How do you grip a protein surface where greasy side chains lie between acidic ones, and glycines leave stretches of backbone exposed? A binder has to cover the nonpolar parts while finding hydrogen-bond partners for the polar groups it buries. That is the problem posed by this largely helical site on ribonuclease VapC from Pseudomonadota, and the binder here is a nanobody. Every structure and binding outcome below comes from computation, and none has been measured.

The target: MNWLLDSNILIDYLNGIGPAADVIGKAEATSISRVTWIEVLVGAESPEQTKSLSAWLARFTIIEIDAAIAERAIELRRSRRLRLPDLLIWASAQVHGLILVSRNTRDFPADQPGIHVPYRIRRS

The starting nanobody: DVQLVESGGGLVQAGGSLRVSCAASGRTFDLIAMGWFRQAPGKEREFVAAIFWFGGNTYYADSVKGRFTISRDSAKNTVYLQMNSLKPEDTAVYYCAARAIASPGYSDDENGYDYWGQGTQVTVSS

In silico complex, binder last:
């Protein structure tokens, strides 16, 4: 099964959230959006850490934002009130026929086709 | 290719405080967490505390919550364990451990930690 991981899954992993590690460990073929790549790397504390994170992110197929994804994000905007990064991530999953894996159920409702919510972290 | 060196262990009276340190050197840019495990004589090694880089998330064993505090000096690649209200049952060898970015697992699972120090003895007298 081909997954596209939302940024929060990777950030949870980097913060020691065990269920995120389970998700990443079980995925066979996984993709991330270039948007997610950016969101993870802005958290790096040094050029050396940026290099290390970047090398780790290379394990994922990185989906670039092209015209098809941009057009799909525009369509999604008409029916959804999402931040632009989330529109681009969801559009990337849809254009590429991937399952969007996210714990963000407010923006990516679990009842939508092509969305998988693998775990919940609560309290906020 | 990471080396961990613990320091700060010793003898302390029950109710007292002690701080142990762990300095990481070598290829430390791959690390995402460091933590502490301990092993008392005749017992299995157990999780104590861990700190993760990317949000400063900290995790503690139930037996030490409220008494121990883990912290990090990112500039020095060093973590500290401040141990307050020490009890005789805290007596153990305390091992520093570090986790590389590619090593998934739960924060308290010792199998997720790639690098280990030699340990420092903490002895709490009654």
């Amino acid at each position: 099964m081909n997954w596209l991981l939302d940024s929060n899954i990777l950030i949870d992993y980097l913060n020691g959230i065990g269920p995120a590690a389970d998700v990443i460990g079980k995925a066979e073929a996984t993709s991330i959006s270039r948007v997610t790549w950016i969101e993870v790397l802005v958290g790096a504390e040094s050029p050396e850490q940026t290099k290390s994170l970047s090398a780790w992110l290379a394990r994922f197929t990185i989906i670039e934002i092209d015209a098809a994804i941009a057009e799909r994000a525009i369509e999604l905007r008409r029916s959804r009130r999402l931040r632009l990064p989330d529109l681009l991530i969801w559009a990337s999953a849809q254009v590429h026929g991937l399952i969007l894996v996210s714990r963000n159920t407010r923006d990516f409702p679990a009842d939508q086709p092509g969305i998988h919510v693998p775990y919940r972290i609560r309290r906020s | 290719d990471v080396q961990l060196v613990e320091s700060g262990g010793g003898l302390v009276q029950a109710g007292g405080s002690l701080r142990v340190s762990c300095a990481a050197s070598g290829r430390t840019f791959d690390l995402i967490a460091m933590g502490w495990f301990r092993q008392a004589p005749g017992k299995e090694r157990e999780f104590v505390a861990a700190i993760f880089w990317f949000g400063g998330n900290t995790y503690y064993a139930d037996s030490v919550k409220g008494r121990f505090t883990i912290s990090r000096d990112s500039a020095k690649n060093t973590v500290y364990l401040q141990m307050n209200s020490l009890k005789p049952e805290d007596t153990a060898v305390y091992y520093c451990a570090a986790r590389a970015i590619a090593s998934p697992g739960y924060s308290d699972d010792e199998n997720g930690y790639d690098y280990w120090g030699q340990g420092t003895q903490v002895t709490v007298s009654s």

Residues are numbered sequentially along each chain, without an antibody numbering scheme. At the start, the binder's CDR1 loop meets target E48 and S52, while CDR2 covers target L14, N15, G16, G43 and L53. CDR3 runs from target W56 past Y13 to D22, and framework R72 forms a salt bridge with target E45. Substitutions are always in the binder, and each design is compared with the parent, the best design so far.

Does the binder attach better after D30S+N57Y+Y59N? Result: no, it is predicted to attach less well. Binder D30 gives up its hydrogen bond to target S52, and positions 57 and 59 both lose theirs to the target's N15 backbone. The new Y57 rests against N15, but N59 has no steady contact. The packing probably fails to repay the lost bonds.

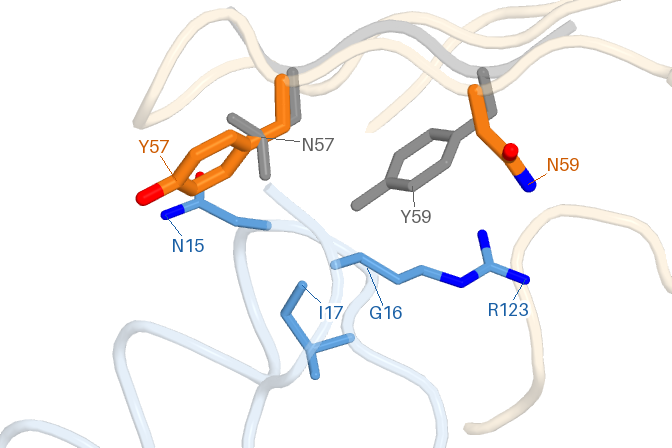
Y59N and N57Y near target N15, G16 and I17, with old side chains in gray, new ones in orange and target residues in blue. In every panel, a dashed line is a polar contact in that particular model; a bond that most other predictions lack is treated as absent in the text.

Where does A102P+S103R land relative to the parent? Result: below it in predicted binding. Proline settles against target W56, while arginine only grazes target Y13, as serine did. Binder I101 trades contact with target L14 for S52. These small shifts do not clearly explain the decline.

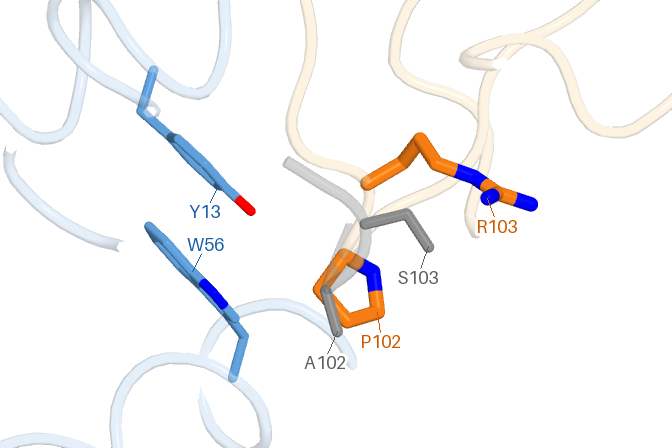
A102P and S103R beside target Y13 and W56.

Does F54E+Y59D+Y106K improve recognition of the target? Result: no, predicted recognition worsens sharply, and no reliable bound arrangement emerges. In the parent, F54 covers target L14, G43 and L53, Y59 bonds to the N15 backbone, and Y106 lies on G18 and P19 while bonding to D22. Replacing all these rings with charges plausibly removes too much nonpolar surface.

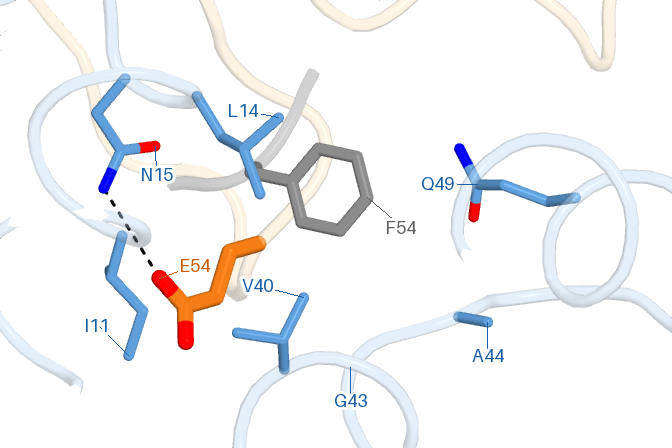
F54E among target L14, V40 and G43.

Is the effect of I101R+P104V on affinity positive, negative or null? Result: strongly negative in the prediction, which cannot place the binder with confidence. The parent's I101 nestles among target L14, L53 and W56, and its P104 leans on target Y13. Burying arginine in that greasy patch is likely costly, though losing the proline may also matter.

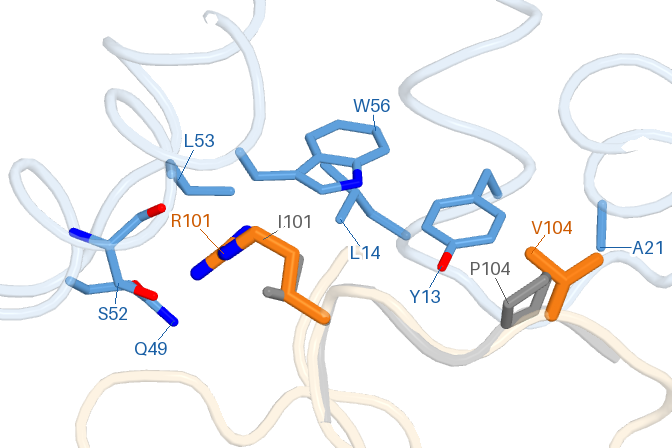
I101R and P104V, laid onto the parent's pose, near target Y13, L14, L53 and W56.

After I32N+F54Y, does the binder hold the target better? Result: yes, it is predicted to hold better, and this becomes the parent. Y54 keeps the ring's contacts with target L14, G43 and L53, adds I11 and V40, and hydrogen-bonds to the V40 backbone. N32 bonds to the target's L14 backbone, which isoleucine hardly reached. Meanwhile, binder I101 shifts from target L14 to S52. Both substitutions pair a polar group with backbone, so either could be responsible.

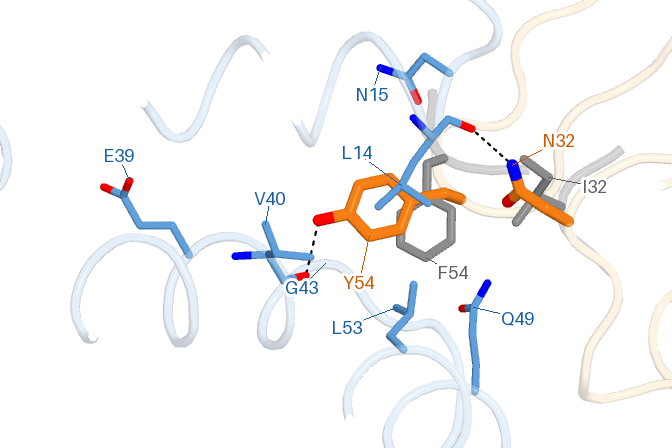
F54Y and I32N near target L14, V40, G43 and L53.

Where does W53L+I101L+A102E+P104G fall against this parent? Result: above it in predicted binding, so all four substitutions carry forward. L101 preserves isoleucine's backbone bond to target Y13 and its packing on target S52, L53 and W56. E102 and G104 now bond to Y13 through their own backbones, and binder N32 gains packing on target L14. Binder position 53 stays peripheral. The gain may therefore reflect a better-seated CDR3 more than any new side-chain contact.

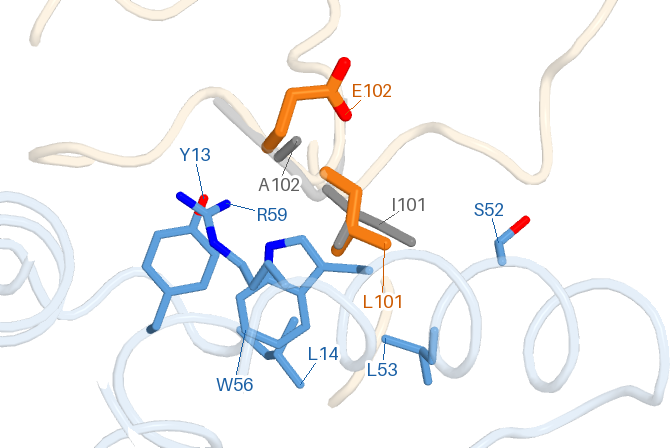
I101L and A102E near target Y13, L53 and W56.

Is the target better recognized with F52R+L53W+G55P+S107A? Result: no, computed recognition is much worse, with no dependable binding pose. The parent's F52 covers target N15 and G16, and its G55 makes a backbone bond to N15. Arginine puts a charge in place of that flat ring, while proline restricts the loop and cannot donate a backbone hydrogen bond. These are likelier causes than positions 53 and 107, which had little contact.

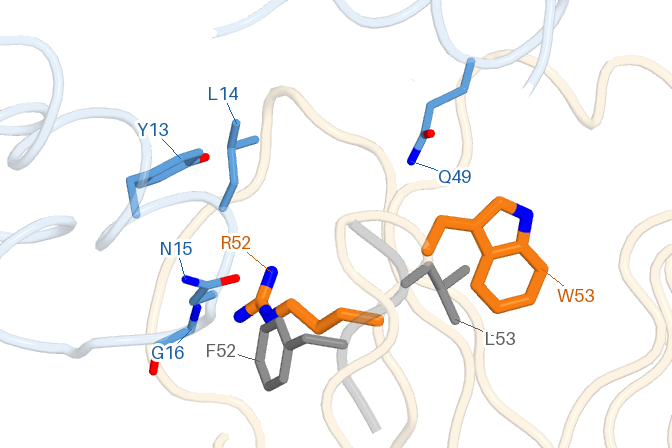
F52R and L53W, with target N15, G16 and Q49.

What sign does the effect of N32L+S103N+S107P on affinity take? Result: positive, as modelled, making this the new parent. P107 lies against target G16, which serine only brushed. N103 adds a backbone bond to target Y13, and binder N57 picks up a bond to the target's N15 backbone. L32 keeps the packing on target L14 but drops asparagine's hydrogen bond, so that bond appears dispensable. Proline may also help by stiffening CDR3.

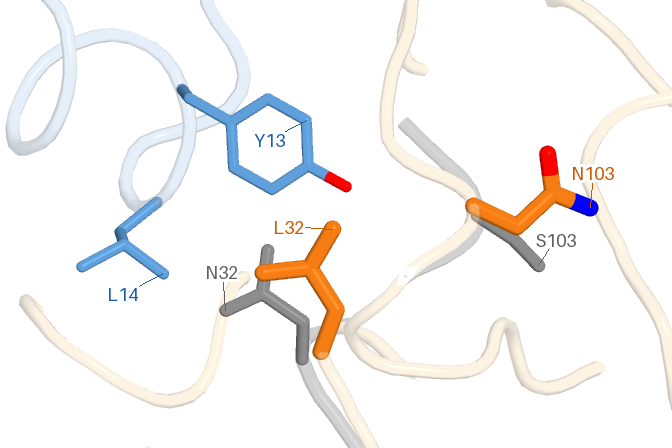
N32L and S103N beside target Y13 and L14.

Does F52L+E102V+G105N make the binder attach better? Result: no, predicted attachment is far weaker. L52 still covers target N15 and G16, but V102 loses the backbone bond to target Y13. N105, like glycine, makes only glancing contact. The drop is larger than these differences suggest, and a poorer fit of leucine or a distorted CDR3 could contribute.

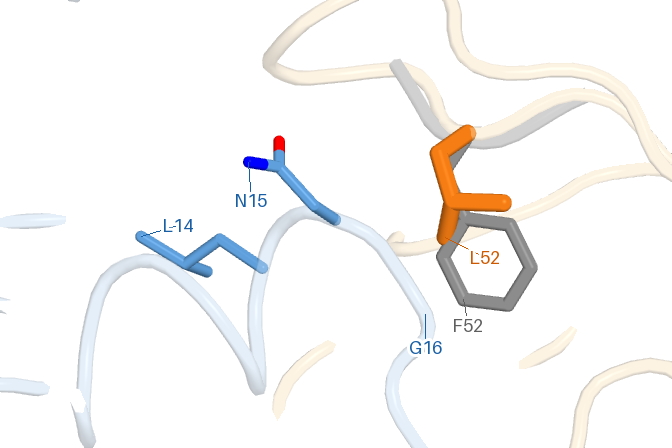
F52L beside target L14, N15 and G16.

Where does F29L+G105R sit relative to the parent? Result: below it, according to the prediction. L29 retains both the packing on target E48 and the backbone bond to target S52. R105 merely skims target A21, whereas glycine also skimmed G16 and G18. The contacts offer little explanation, though the loop may favor glycine's flexibility.

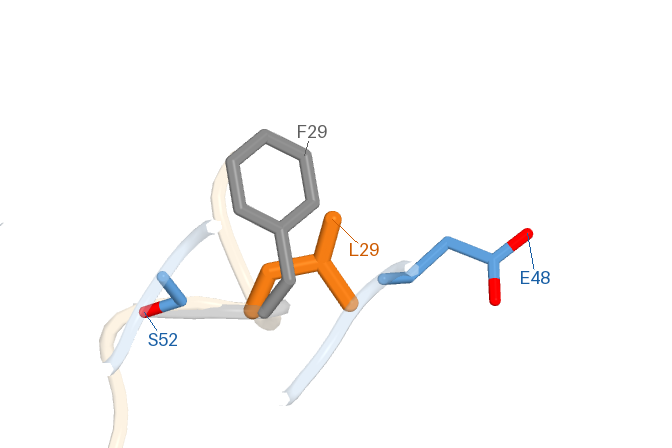
F29L next to target E48 and S52.

Does N103I+G104V confer better recognition? Result: no, recognition is predicted to worsen. I103 keeps its backbone bond to target Y13, but positions 102 and 104 lose theirs. V104 instead presses on target A21, while binder Y59 gains a bond to the target's G16 backbone and Y106 adds packing on target D22. Branched side chains may push the loop out of the shape that suits Y13, at a cost the new contacts do not cover.

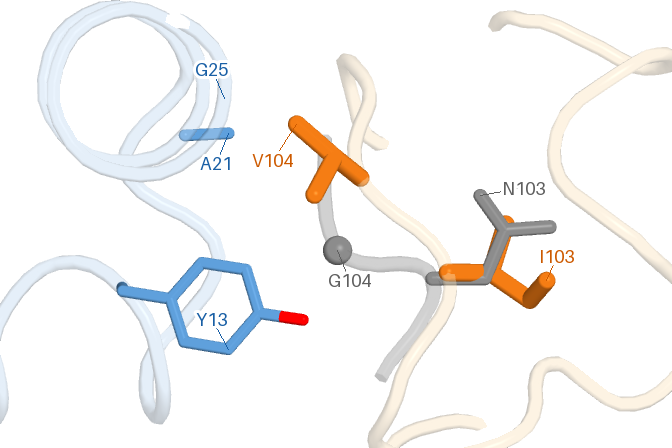
G104V and N103I near target Y13, A21 and G25.

Is Y59L+Y106V+P107L positive, negative or neutral for affinity? Result: the computed effect is strongly negative. Neither L59 nor V106 keeps a steady contact, leaving behind the tyrosines' hold on target N15, G16, G18, P19 and D22. L107 still meets target G16, but binder E102 and G104 lose their backbone bonds to target Y13. The shorter replacements lack both the reach and the hydroxyl, which may loosen the neighboring loop too.

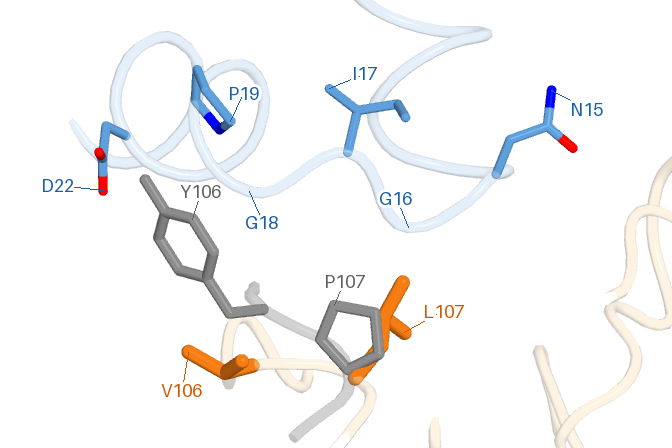
Y106V and P107L along target G16, G18, P19 and D22.

Does the binder attach better with D30R+L53R+Y106V? Result: no, it is expected to attach much less well. R30 loses the bond to target S52, and R53 finds no salt bridge despite lying near target E45. V106 only brushes target G16 and G18. Binder Y54 also slips from target V40 and G43 toward Q49, and Y59 lifts off target G16, suggesting a disturbance across the interface.

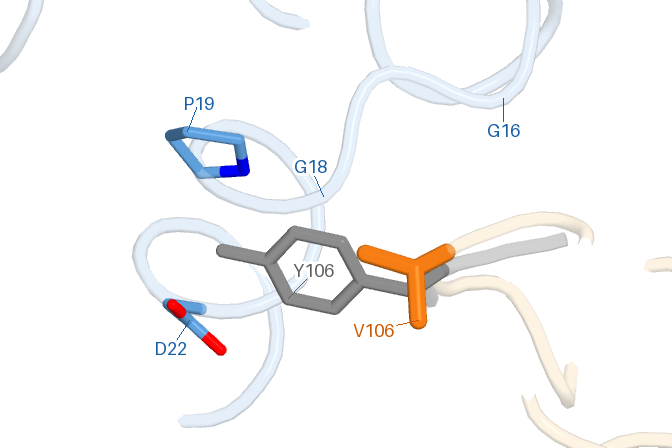
Y106V near target G16, G18, P19 and D22.

How does L32K+Y54V+Y106M compare with the parent? Result: it lands far below in predicted binding. K32 keeps target L14 and gains packing and a hydrogen bond with Y13. However, V54 barely reaches the ring's old partners and loses the bond to target V40, while M106 only grazes target G18. Binder Y59 and G104 lose contacts as well. The missing tyrosines probably outweigh what lysine adds.

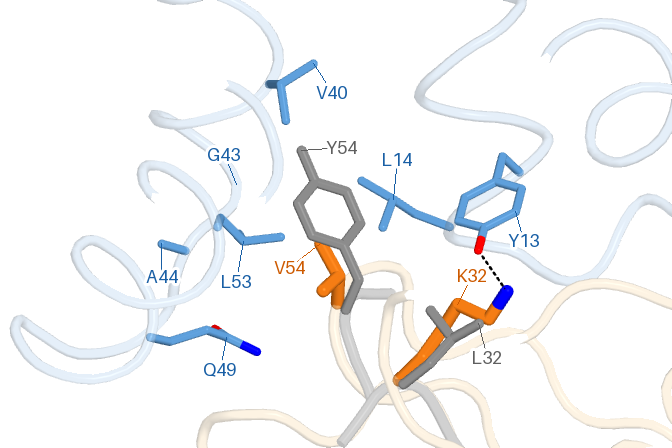
Y54V and L32K near target Y13, L14, V40 and G43.

Does recognition improve with D30E+Y54P+L101K+Y106F? Result: no, it deteriorates greatly in the prediction, and the binder's placement is uncertain. Proline removes the ring beside target L14 and G43, and lysine brings charge to the patch at target L53 and W56. Phenylalanine lacks the hydroxyl for target D22, and glutamate lengthens the side chain that bonded to target S52. No single cause can be separated out.

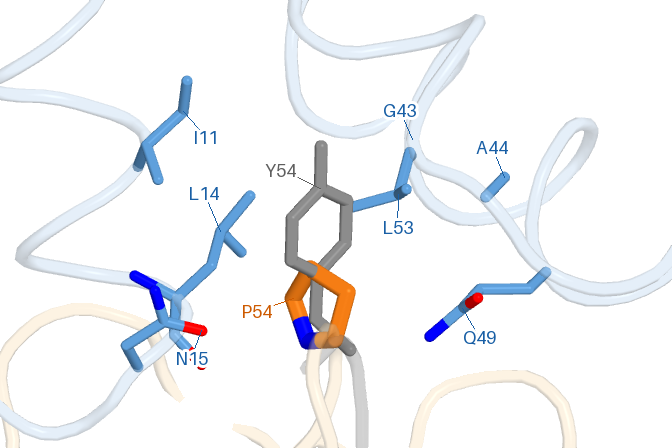
Y54P, laid onto the parent's pose, among target L14, G43 and L53.

Which way does Y54W+G105Q+Y106E move affinity? Result: steeply downward, as predicted. W54 fits reasonably, keeping target L14, G43 and the V40 backbone bond, and adding packing on I11 and V40 while losing L53. Q105 has no stable contact. E106 abandons target P19 and brings a negative charge toward acidic D22, making it a likelier culprit than the tryptophan.

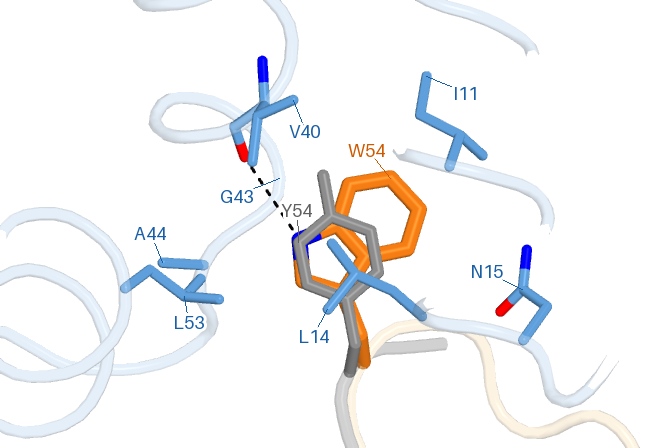
Y54W among target I11, L14, V40 and G43.

Is attachment better after Y54H+N103Y+Y106L? Result: no, modelled attachment is much poorer. H54 still meets target L14 and G43 but loses L53 and the bond to V40. Y103 drops the backbone bond to target Y13, and L106 hardly touches target G18, with no hold on P19 or D22. All three positions give something up, so the cost may be shared.

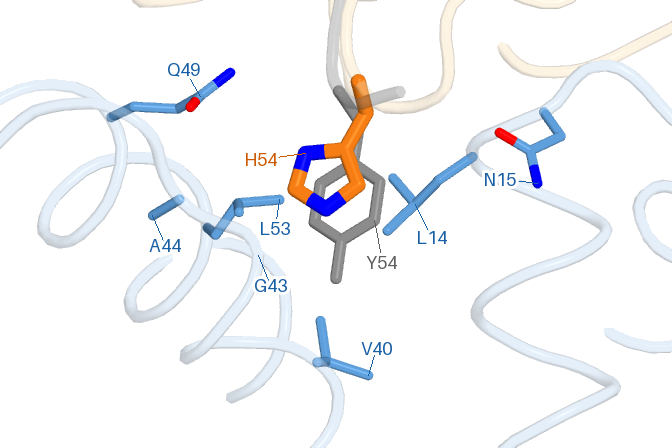
Y54H near target L14, V40, G43 and L53.

The best design overall is the parent produced by N32L+S103N+S107P. It differs from the start by I32L+W53L+F54Y+I101L+A102E+S103N+P104G+S107P, is predicted to bind far better, and has a confidently modelled interface.

Its sequence: DVQLVESGGGLVQAGGSLRVSCAASGRTFDLLAMGWFRQAPGKEREFVAAIFLYGGNTYYADSVKGRFTISRDSAKNTVYLQMNSLKPEDTAVYYCAARALENGGYPDDENGYDYWGQGTQVTVSS

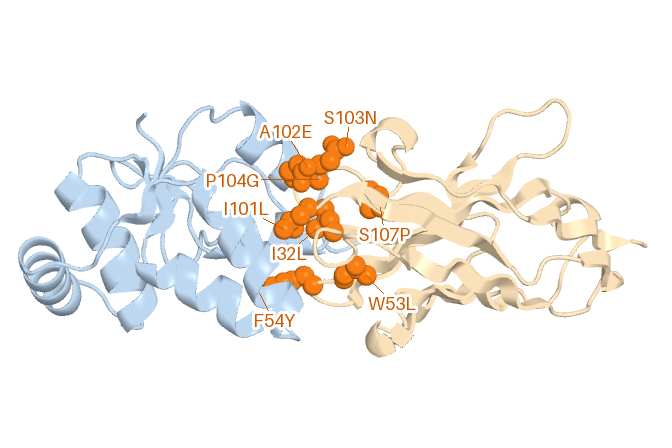
The whole final complex, with the target in pale blue, the binder in pale orange and side chains that differ from the start as orange spheres.

So what does this target want? The predictions favor rings that cover surface and also make a hydrogen bond. Binder Y54 lies on target L14, G43 and L53 and bonds to the V40 backbone, Y59 covers G16 and bonds to the N15 backbone, and Y106 spans G18 and P19 to reach D22. Every design replacing Y106 fares far worse in prediction. Substitutions always come in groups, though, and every replacement of Y54 also changes Y106, so individual contributions remain inferences.

Around these rings, the predictions favor nonpolar side chains: phenylalanine at binder 52 over target N15 and G16, leucine at 32 against L14, leucine or isoleucine at 101 against L53 and W56, and proline at 107 on G16. They also favor a CDR3 whose backbone bonds to target Y13 from positions 101 through 104, with glycines at 104 and 105. At the edges, the best design keeps binder F29 on target E48, D30 bonded to S52, N57 bonded to N15 and R72 paired with E45. The predictions advise against charges at binder 52, 54, 101 or 106, shorter replacements for the tyrosines, and branched side chains in the stretch from 102 to 104.